The target is the putative N-acetyltransferase YvbK from bacteria.

Target sequence: MPSNMTFSEVTPQHIPASLLLEADPSASSIASYILDSWCVVASFGDKVVAACVVKPIGDKRAELFNIAVSPEFQGKGCGTQLLRYMIQFVRAKDMKRLELGTGTFGYQLTFYQRMGFRVFDVVTGHFLDNYDEPIWENGVQHKDMLRLYLDL

Starting binder sequence: RTIRELIEEGDAESLEEAALELTMAAAGDPEILQAVADEFIRRDEAGGLSSPEERREFRRFLEGFLRRFEEREAAR

Predicted starting complex, target first:
């Protein structure tokens, strides 16, 4: 973990759009959820290098819509610490459950599982229905989305 | 790249990024935020920015709202 890393809550104008596009390539998707969201960032000095976007979705549940780490800071524990910071933040907001969607395979699924998230549902065809271009990882096309949760 | 630079590039990806950047920058101005977000979603539902004519129309829309946003920021 870089020694000059700090975490804070910000409003959306302080997050580079290019950073959120790293995790979600659909600009219209990001526009749909960024309004009235809770945003936290990791900053290295004055530079925002990671961001996480969460929104309350009713019944004391929150949804994580985006978590992104700048490529030069990936693989260094930044995403883990950012998500831990967000989990504490949403607990302080009296949320009882944090939910998200992710692909059926790959690094992101394992990342969430290490943080204690568990599968509760599947949205078949999600990546086919909601993205204009195929999304490939390791030669395999993402098609279905797993719904994951963490009890807070 | 600035919002103006993205609009000037004019391809679909750059215009979509410009729209998102303007949406995020206008988070403190609900009128501008709502107008840009609604038009972006409407165009996406209508088939996106696949034609040069659609891209030119969206570019003009974004230029207008960027100017309006800059004017409001200058007046604060």
């Amino acid at each position: 973990m870089p020694s000059n890393m700090t975490f804070s809550e910000v409003t959306p104008q302080h997050i580079p759009a290019s950073l959120l596009l790293e995790a979600d390539p659909s600009a219209s998707s990001i526009a749909s959820y960024i309004l009235d969201s809770w945003c936290v960032v990791a900053s290295f000095g004055d530079k925002v290098v990671a961001a996480c976007v969460v929104k309350p979705i009713g019944d004391k549940r929150a949804e994580l819509f985006n978590i992104a780490v700048s490529p030069e800071f990936q693989g260094k524990g930044c995403g883990t610490q950012l998500l831990r910071y967000m989990i504490q933040f949403v607990r302080a907001k009296d949320m009882k459950r944090l939910e998200l969607g992710t692909g059926t395979f790959g690094y992101q699924l394992t990342f969430y599982q290490r943080m204690g998230f568990r599968v509760f549902d599947v949205v078949t065809g999600h990546f086919l229905d909601n993205y204009d271009e195929p999304i490939w990882e390791n030669g395999v096309q993402h098609k279905d989305m797993l719904r994951l949760y963490l009890d807070l | 790249r600035t919002i103006r630079e993205l609009i000037e590039e004019g391809d679909a990806e750059s215009l979509e990024e410009a729209a998102l950047e303007l949406t995020m920058a206008a988070a403190g101005d609900p009128e501008i935020l709502q107008a840009v977000a609604d038009e972006f979603i409407r165009r996406d539902e209508a088939g996106g920015l696949s034609s040069p004519e659609e891209r030119r129309e969206f570019r003009r829309f974004l230029e207008g709202f960027l100017r309006r946003f800059e004017e409001r920021e200058a007046a604060r």

All structures and binding outcomes described here are computed predictions rather than measurements.

What does F40L, in the binder's third helix, do to the starting sequence?

Prediction: Predicted affinity is much higher. F40 rests against target A27, S28 and A31, while leucine keeps only the first two. Binder I41 now reaches target A31, and binder M24 reaches target I34, so the smaller side chain probably lets the helices settle together. This variant becomes the parent sequence.

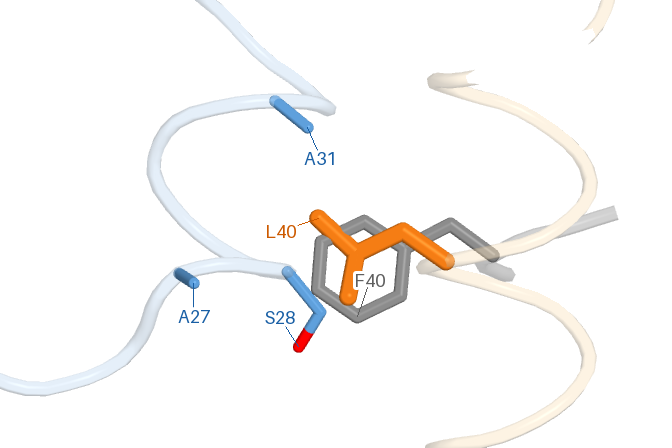
F40L beside target A27, S28 and A31, with the old side chain gray, the new one orange and target residues blue. Here and below, any dashes link polar atoms that lie close in one sampled model; a bond that most other predictions lack is treated as absent in the text.

How does the parent sequence respond to E21L in helix 2 with D44V in helix 3?

Prediction: The pair lowers predicted affinity. Binder E21 hydrogen-bonds to the backbone of target A17, and binder D44 to target S28. The nonpolar replacements still touch these partners but cannot form those bonds, and the two contacts gained with F40L disappear. Either replacement could be responsible, and neither is kept.

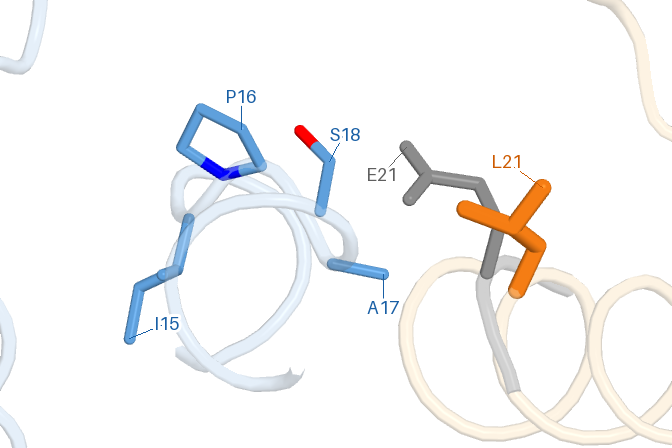
E21L beside target I15, P16, A17 and S18.

What if D44V is paired with M24I in helix 2?

Prediction: This variant has much lower predicted affinity. Binder M24 lies among target P12, I15, A17, L20 and I34, with a backbone hydrogen bond to target Q13. Isoleucine touches Q13 but loses that bond and target I15 and L20, perhaps because its branched side chain reaches less far. V44 also gives up the bond to target S28.

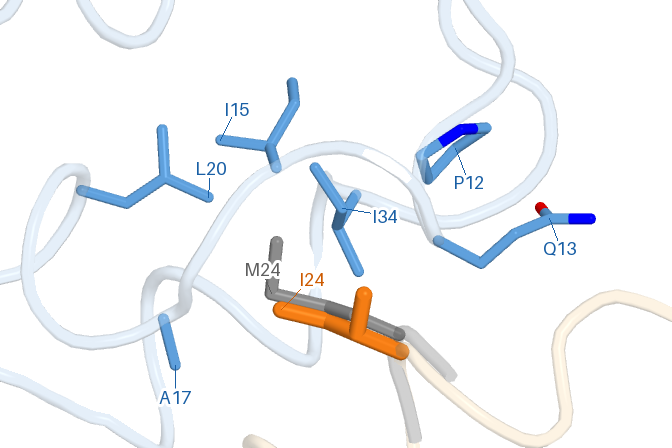
M24I among target P12, Q13, I15, A17, L20 and I34.

What follows from E16W in helix 2 together with L40Y in helix 3?

Prediction: Predicted affinity is far lower. Binder E16 only grazes target A27, while L40 fits against target A27 and S28. The variant cannot be placed reliably, so its contacts are unknown. Crowding by tyrosine would agree with the preference for leucine over phenylalanine, though tryptophan may contribute.

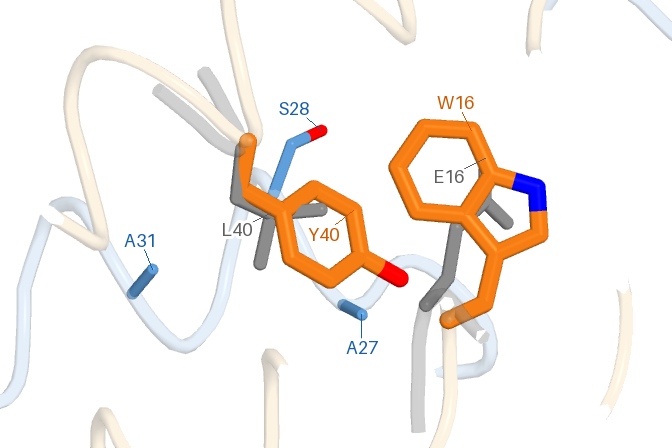
L40Y and E16W with target A27, S28 and A31.

How does A37R, in helix 3, fare as a single replacement?

Prediction: It gives much lower predicted affinity. Binder A37 brushes target A31, but arginine finds no lasting partner and the binder shifts. Binder F61 and R68 now meet target A31 and S32, with R68 near the like charge of target K55. Binder L40 loses its contacts and E21 its hydrogen bond, suggesting that arginine is hard to accommodate in this parent sequence.

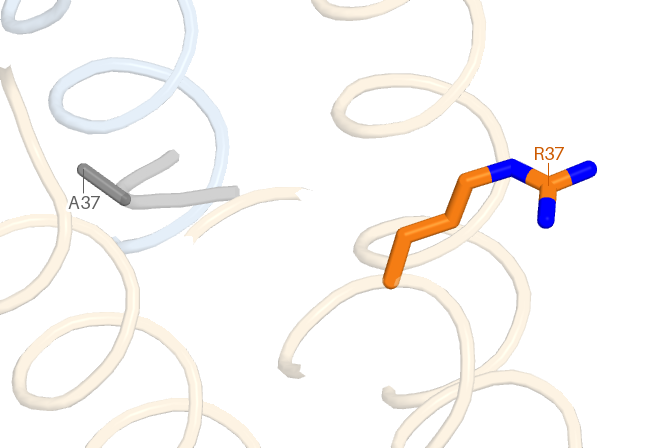
A37R, with the old binder laid onto the new pose.

What is the effect of L20M in helix 2 plus L33K in helix 3?

Prediction: Much lower affinity is predicted. Binder L20 nestles among target A17, L21, A27, I30 and A31, and methionine misses the last of these. K33 keeps leucine's contact with target L35 and adds a salt bridge to target D36. That apparently cannot offset the losses, which include binder E21's hydrogen bond and binder I41's contact with target A31.

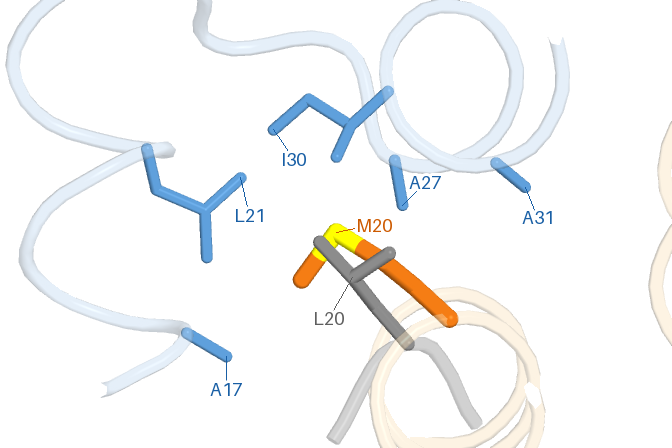
L20M among target A17, L21, A27, I30 and A31.

What happens when the binder carries L20V?

Prediction: Predicted affinity ends up far lower. Valine keeps target A17 and A27 but no longer reaches L21, I30 or A31. Binder E16 and A37 make fuller contact with the target, yet valine seems too short to fill this hydrophobic patch.

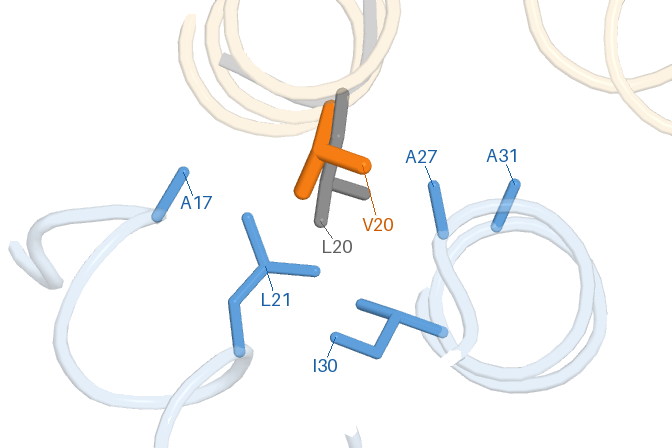
L20V among target A17, L21, A27, I30 and A31.

And what about L20F at the same position?

Prediction: Here too, predicted affinity is much lower. No dependable binding arrangement emerges to compare with leucine's. The rigid ring may be too bulky for the space around target A17, L21 and I30, which suggests that shape matters here as well as hydrophobicity.

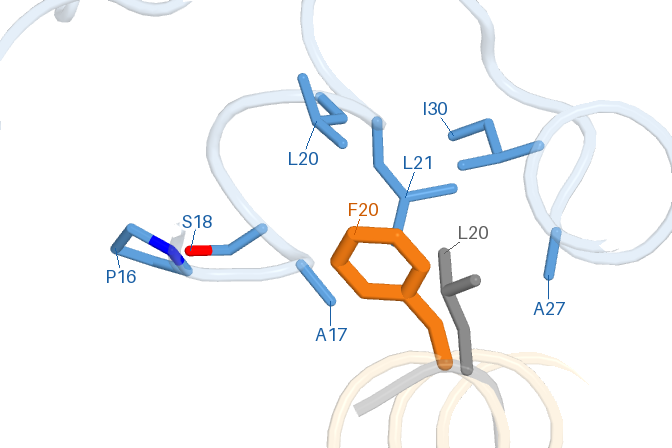
L20F laid onto the parent's pose, near target A17, L20, L21, A27 and I30.

How do the helix 2 replacements M24R and A25D perform together?

Prediction: They leave predicted affinity far lower. In the parent sequence, M24 occupies a nonpolar pocket and A25 skims target Q13. The variant's placement is uncertain, but burying a charge among target I15, A17 and L20 would plausibly be costly. The share due to aspartate is unknown.

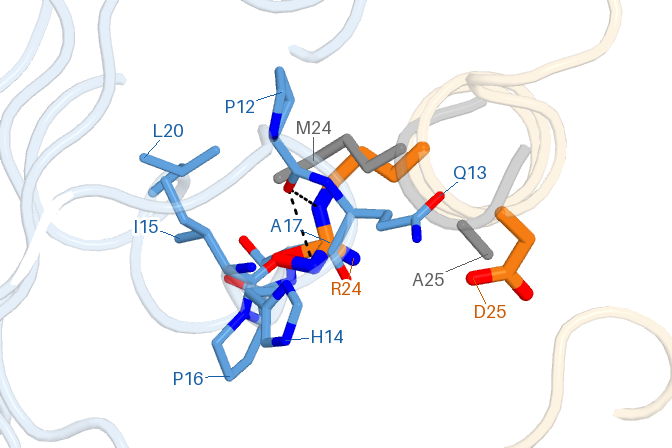
M24R and A25D beside target P12 through A17 and L20.

What does I41H do in helix 3?

Prediction: The result is much lower predicted affinity. Binder I41 lies against target A31 and S32, whereas histidine makes only glancing contact with target S28. Binder E17 picks up target S18, but the loss of isoleucine's nonpolar packing probably matters more.

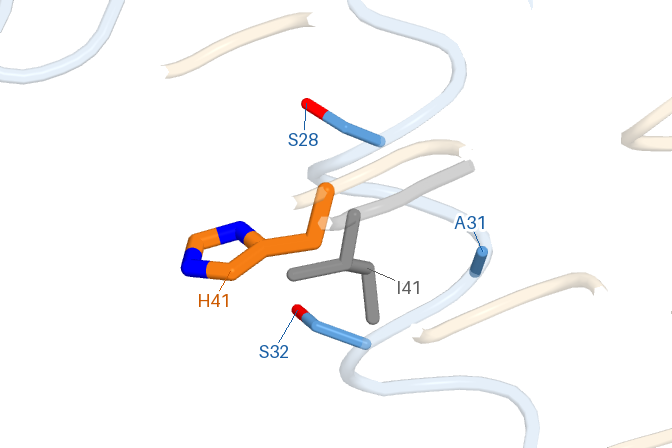
I41H near target S28, A31 and S32.

How does E21P, in helix 2, compare with the parent sequence?

Prediction: Its predicted affinity is far lower. Glutamate touches target A17 and bonds to its backbone, while the proline variant has no well-defined position on the target. Proline cannot make that bond and may distort the helix carrying binder L20 and M24.

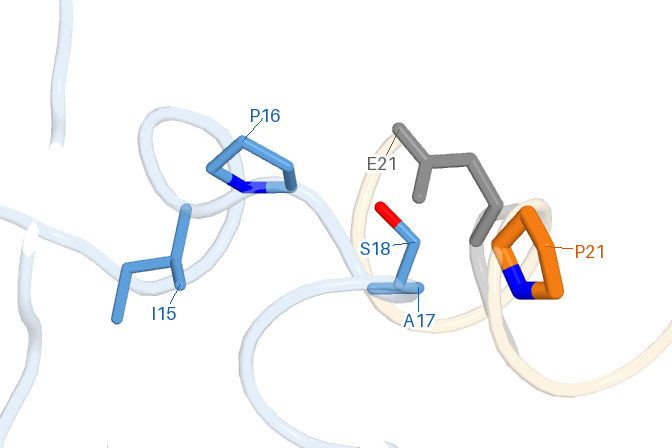
E21P beside target I15, P16, A17 and S18.

What comes of combining A37Q and D44S in helix 3?

Prediction: Affinity is predicted to be much lower. Glutamine meets target A31 more fully than alanine and bonds to its backbone. Serine keeps the hydrogen bond to target S28 but loses the packing there, and binder A27 leaves target P12. These mixed changes do not readily explain so large a drop.

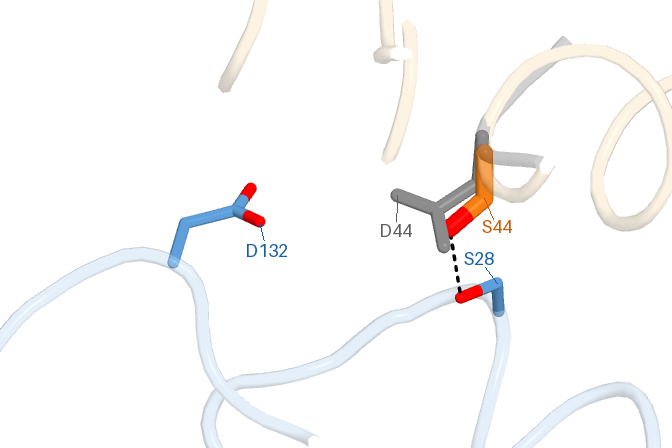
D44S with target S28 and D132.

What comes of combining A37R and D44V at those positions?

Prediction: Predicted affinity is higher. Where alanine only brushes target A31, R37 lies along target A31, S32 and L35 and bonds to the backbones of the first two. V44 stays against target S28, giving up a hydrogen bond but removing a negative charge near target D132. Binder M24 loses target I34. Since A37R alone does poorly, valine seems to let arginine settle in. Both replacements join F40L in the parent sequence.

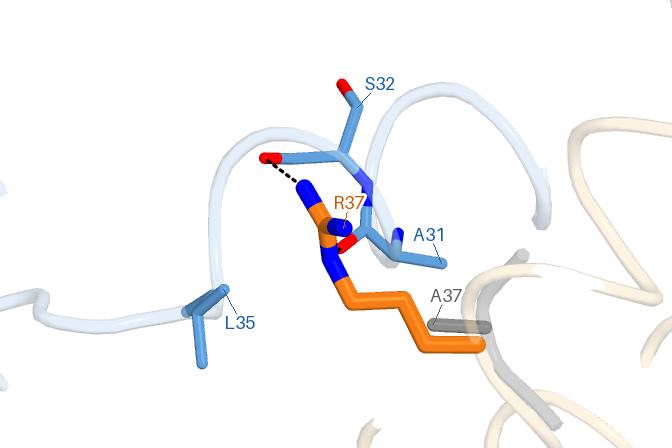
A37R beside target A31, S32 and L35.

How does this parent sequence respond to M24F with R37A?

Prediction: The variant is far lower in predicted affinity. Phenylalanine retains methionine's contacts and adds target I30 and I34, while alanine gives up arginine's hydrogen bonds and most of its packing. The added contacts evidently do not compensate, and the ring may itself strain the pocket.

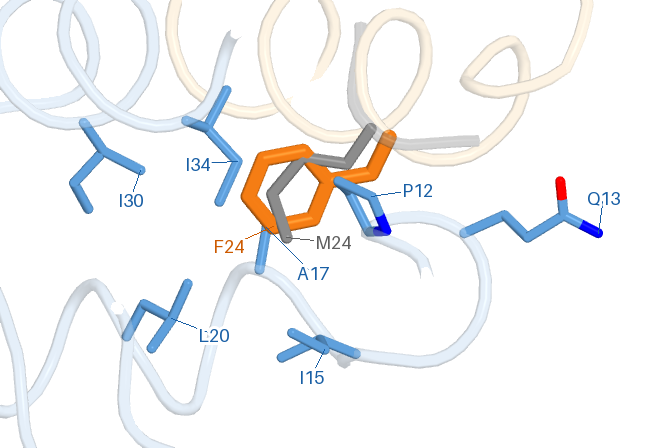
M24F among target P12, Q13, I15, A17, L20, I30 and I34.

What if R37A comes with G28D, in the loop between helices 2 and 3?

Prediction: Lower affinity is predicted. Binder position 28 only skims target Q13, whether glycine or aspartate. The loss of arginine's hold on target A31, S32 and L35 is the more visible explanation, although replacing a loop glycine could carry its own cost.

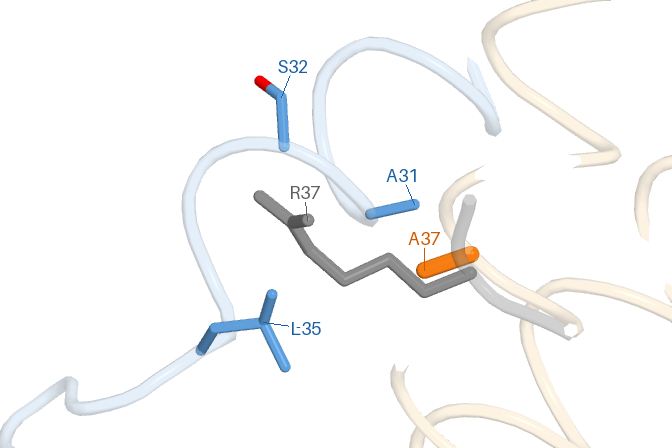
R37A beside target A31, S32 and L35.

How do R37A and L40F fare together in helix 3?

Prediction: Predicted affinity comes out much lower. Of arginine's partners, alanine keeps only target L35. F40 adds target A31 to leucine's contacts while binder I41 loses it, so both replacements appear to disturb the fit against the same target helix.

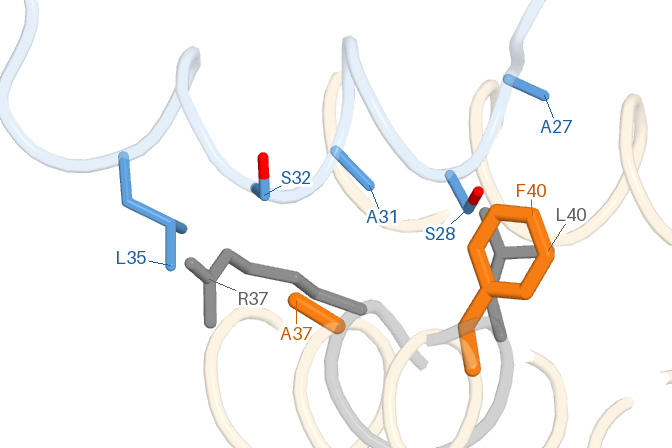
L40F and R37A with target A27, S28, A31, S32 and L35.

What is the effect of M24Q plus R37I in the binder?

Prediction: Together they give far lower predicted affinity. The modelled complex is too uncertain for new contacts to be assigned. Glutamine would put a polar amide in methionine's nonpolar pocket, and isoleucine cannot make arginine's bonds to target A31 and S32. Either could account for the drop.

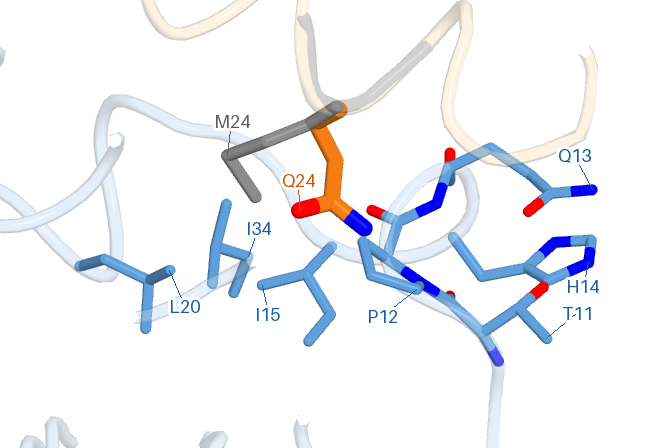
M24Q laid onto the parent's pose, near target P12, Q13, I15, L20 and I34.

What does L40F alone do to the parent sequence?

Prediction: It lowers predicted affinity. The ring keeps target A27 and S28 and again takes target A31 from binder I41, supporting the idea that leucine leaves room for its neighbour. The drop is smaller than when R37A is included, which suggests that R37 helps in this background.

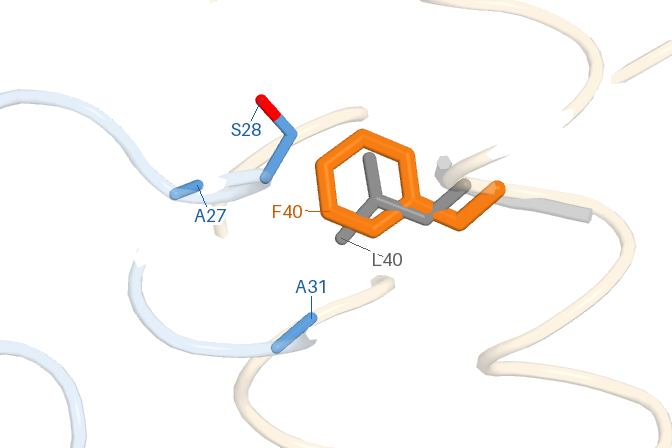
L40F beside target A27, S28 and A31.

What happens with the adjacent helix 3 replacements L33S and Q34R?

Prediction: This pair has higher predicted affinity. Binder Q34 has no consistent partner, whereas R34 forms a salt bridge with target D36. Serine keeps leucine's contact with target L35, which binder T23 now also reaches, and binder M24 regains target I34. Binder R37 loses both hydrogen bonds and its contact with target S32. The charge pair and repacking plausibly outweigh this, though neither replacement is tested alone. Both are kept.

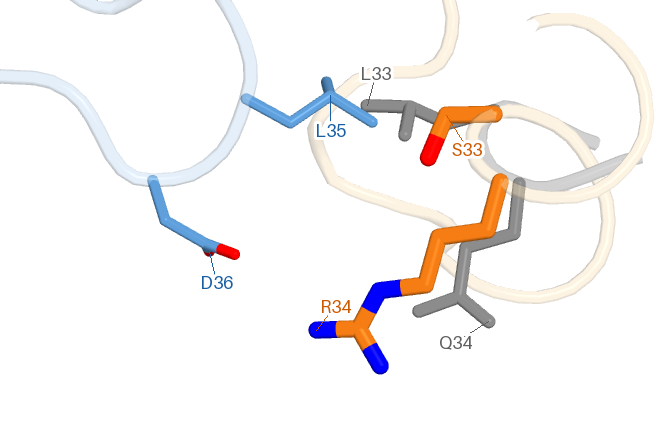
L33S and Q34R beside target L35 and D36.

The best design overall carries L33S, Q34R, A37R, F40L and D44V. Its predicted affinity is much higher than that of the starting sequence, and its interface is modelled with confidence.

Final binder sequence: RTIRELIEEGDAESLEEAALELTMAAAGDPEISRAVRDELIRRVEAGGLSSPEERREFRRFLEGFLRRFEEREAAR

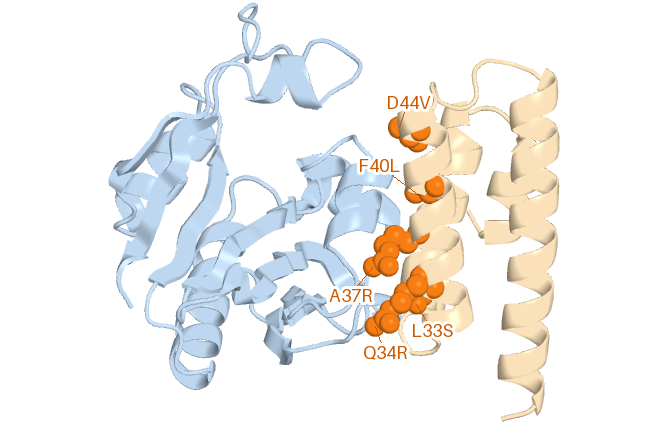
The final complex, with the target pale blue, the binder pale orange and side chains that differ from the start as orange spheres.

The predictions favor a binder whose second helix supplies two closely fitted hydrophobic side chains: leucine at 20, against target A17, L21, A27, I30 and A31, and methionine at 24, among target P12, I15, A17, L20 and I34. Glutamate at 21 adds a hydrogen bond to the target backbone. Every variant that alters these positions has lower predicted affinity, though many carry a second replacement.

On the third helix, they favor leucine at 40 and isoleucine at 41 against the small target residues A27, S28 and S32. Arginine at 37 is favored with valine at 44, but not with aspartate there, close to target D132. Arginine at 34, tested together with serine at 33, complements target D36.

The predictions argue against aromatic rings at binder position 40, valine or phenylalanine at 20, proline at 21 and histidine at 41. With less certainty, since these come only in pairs, they also disfavor branched, aromatic, polar or charged replacements at 24.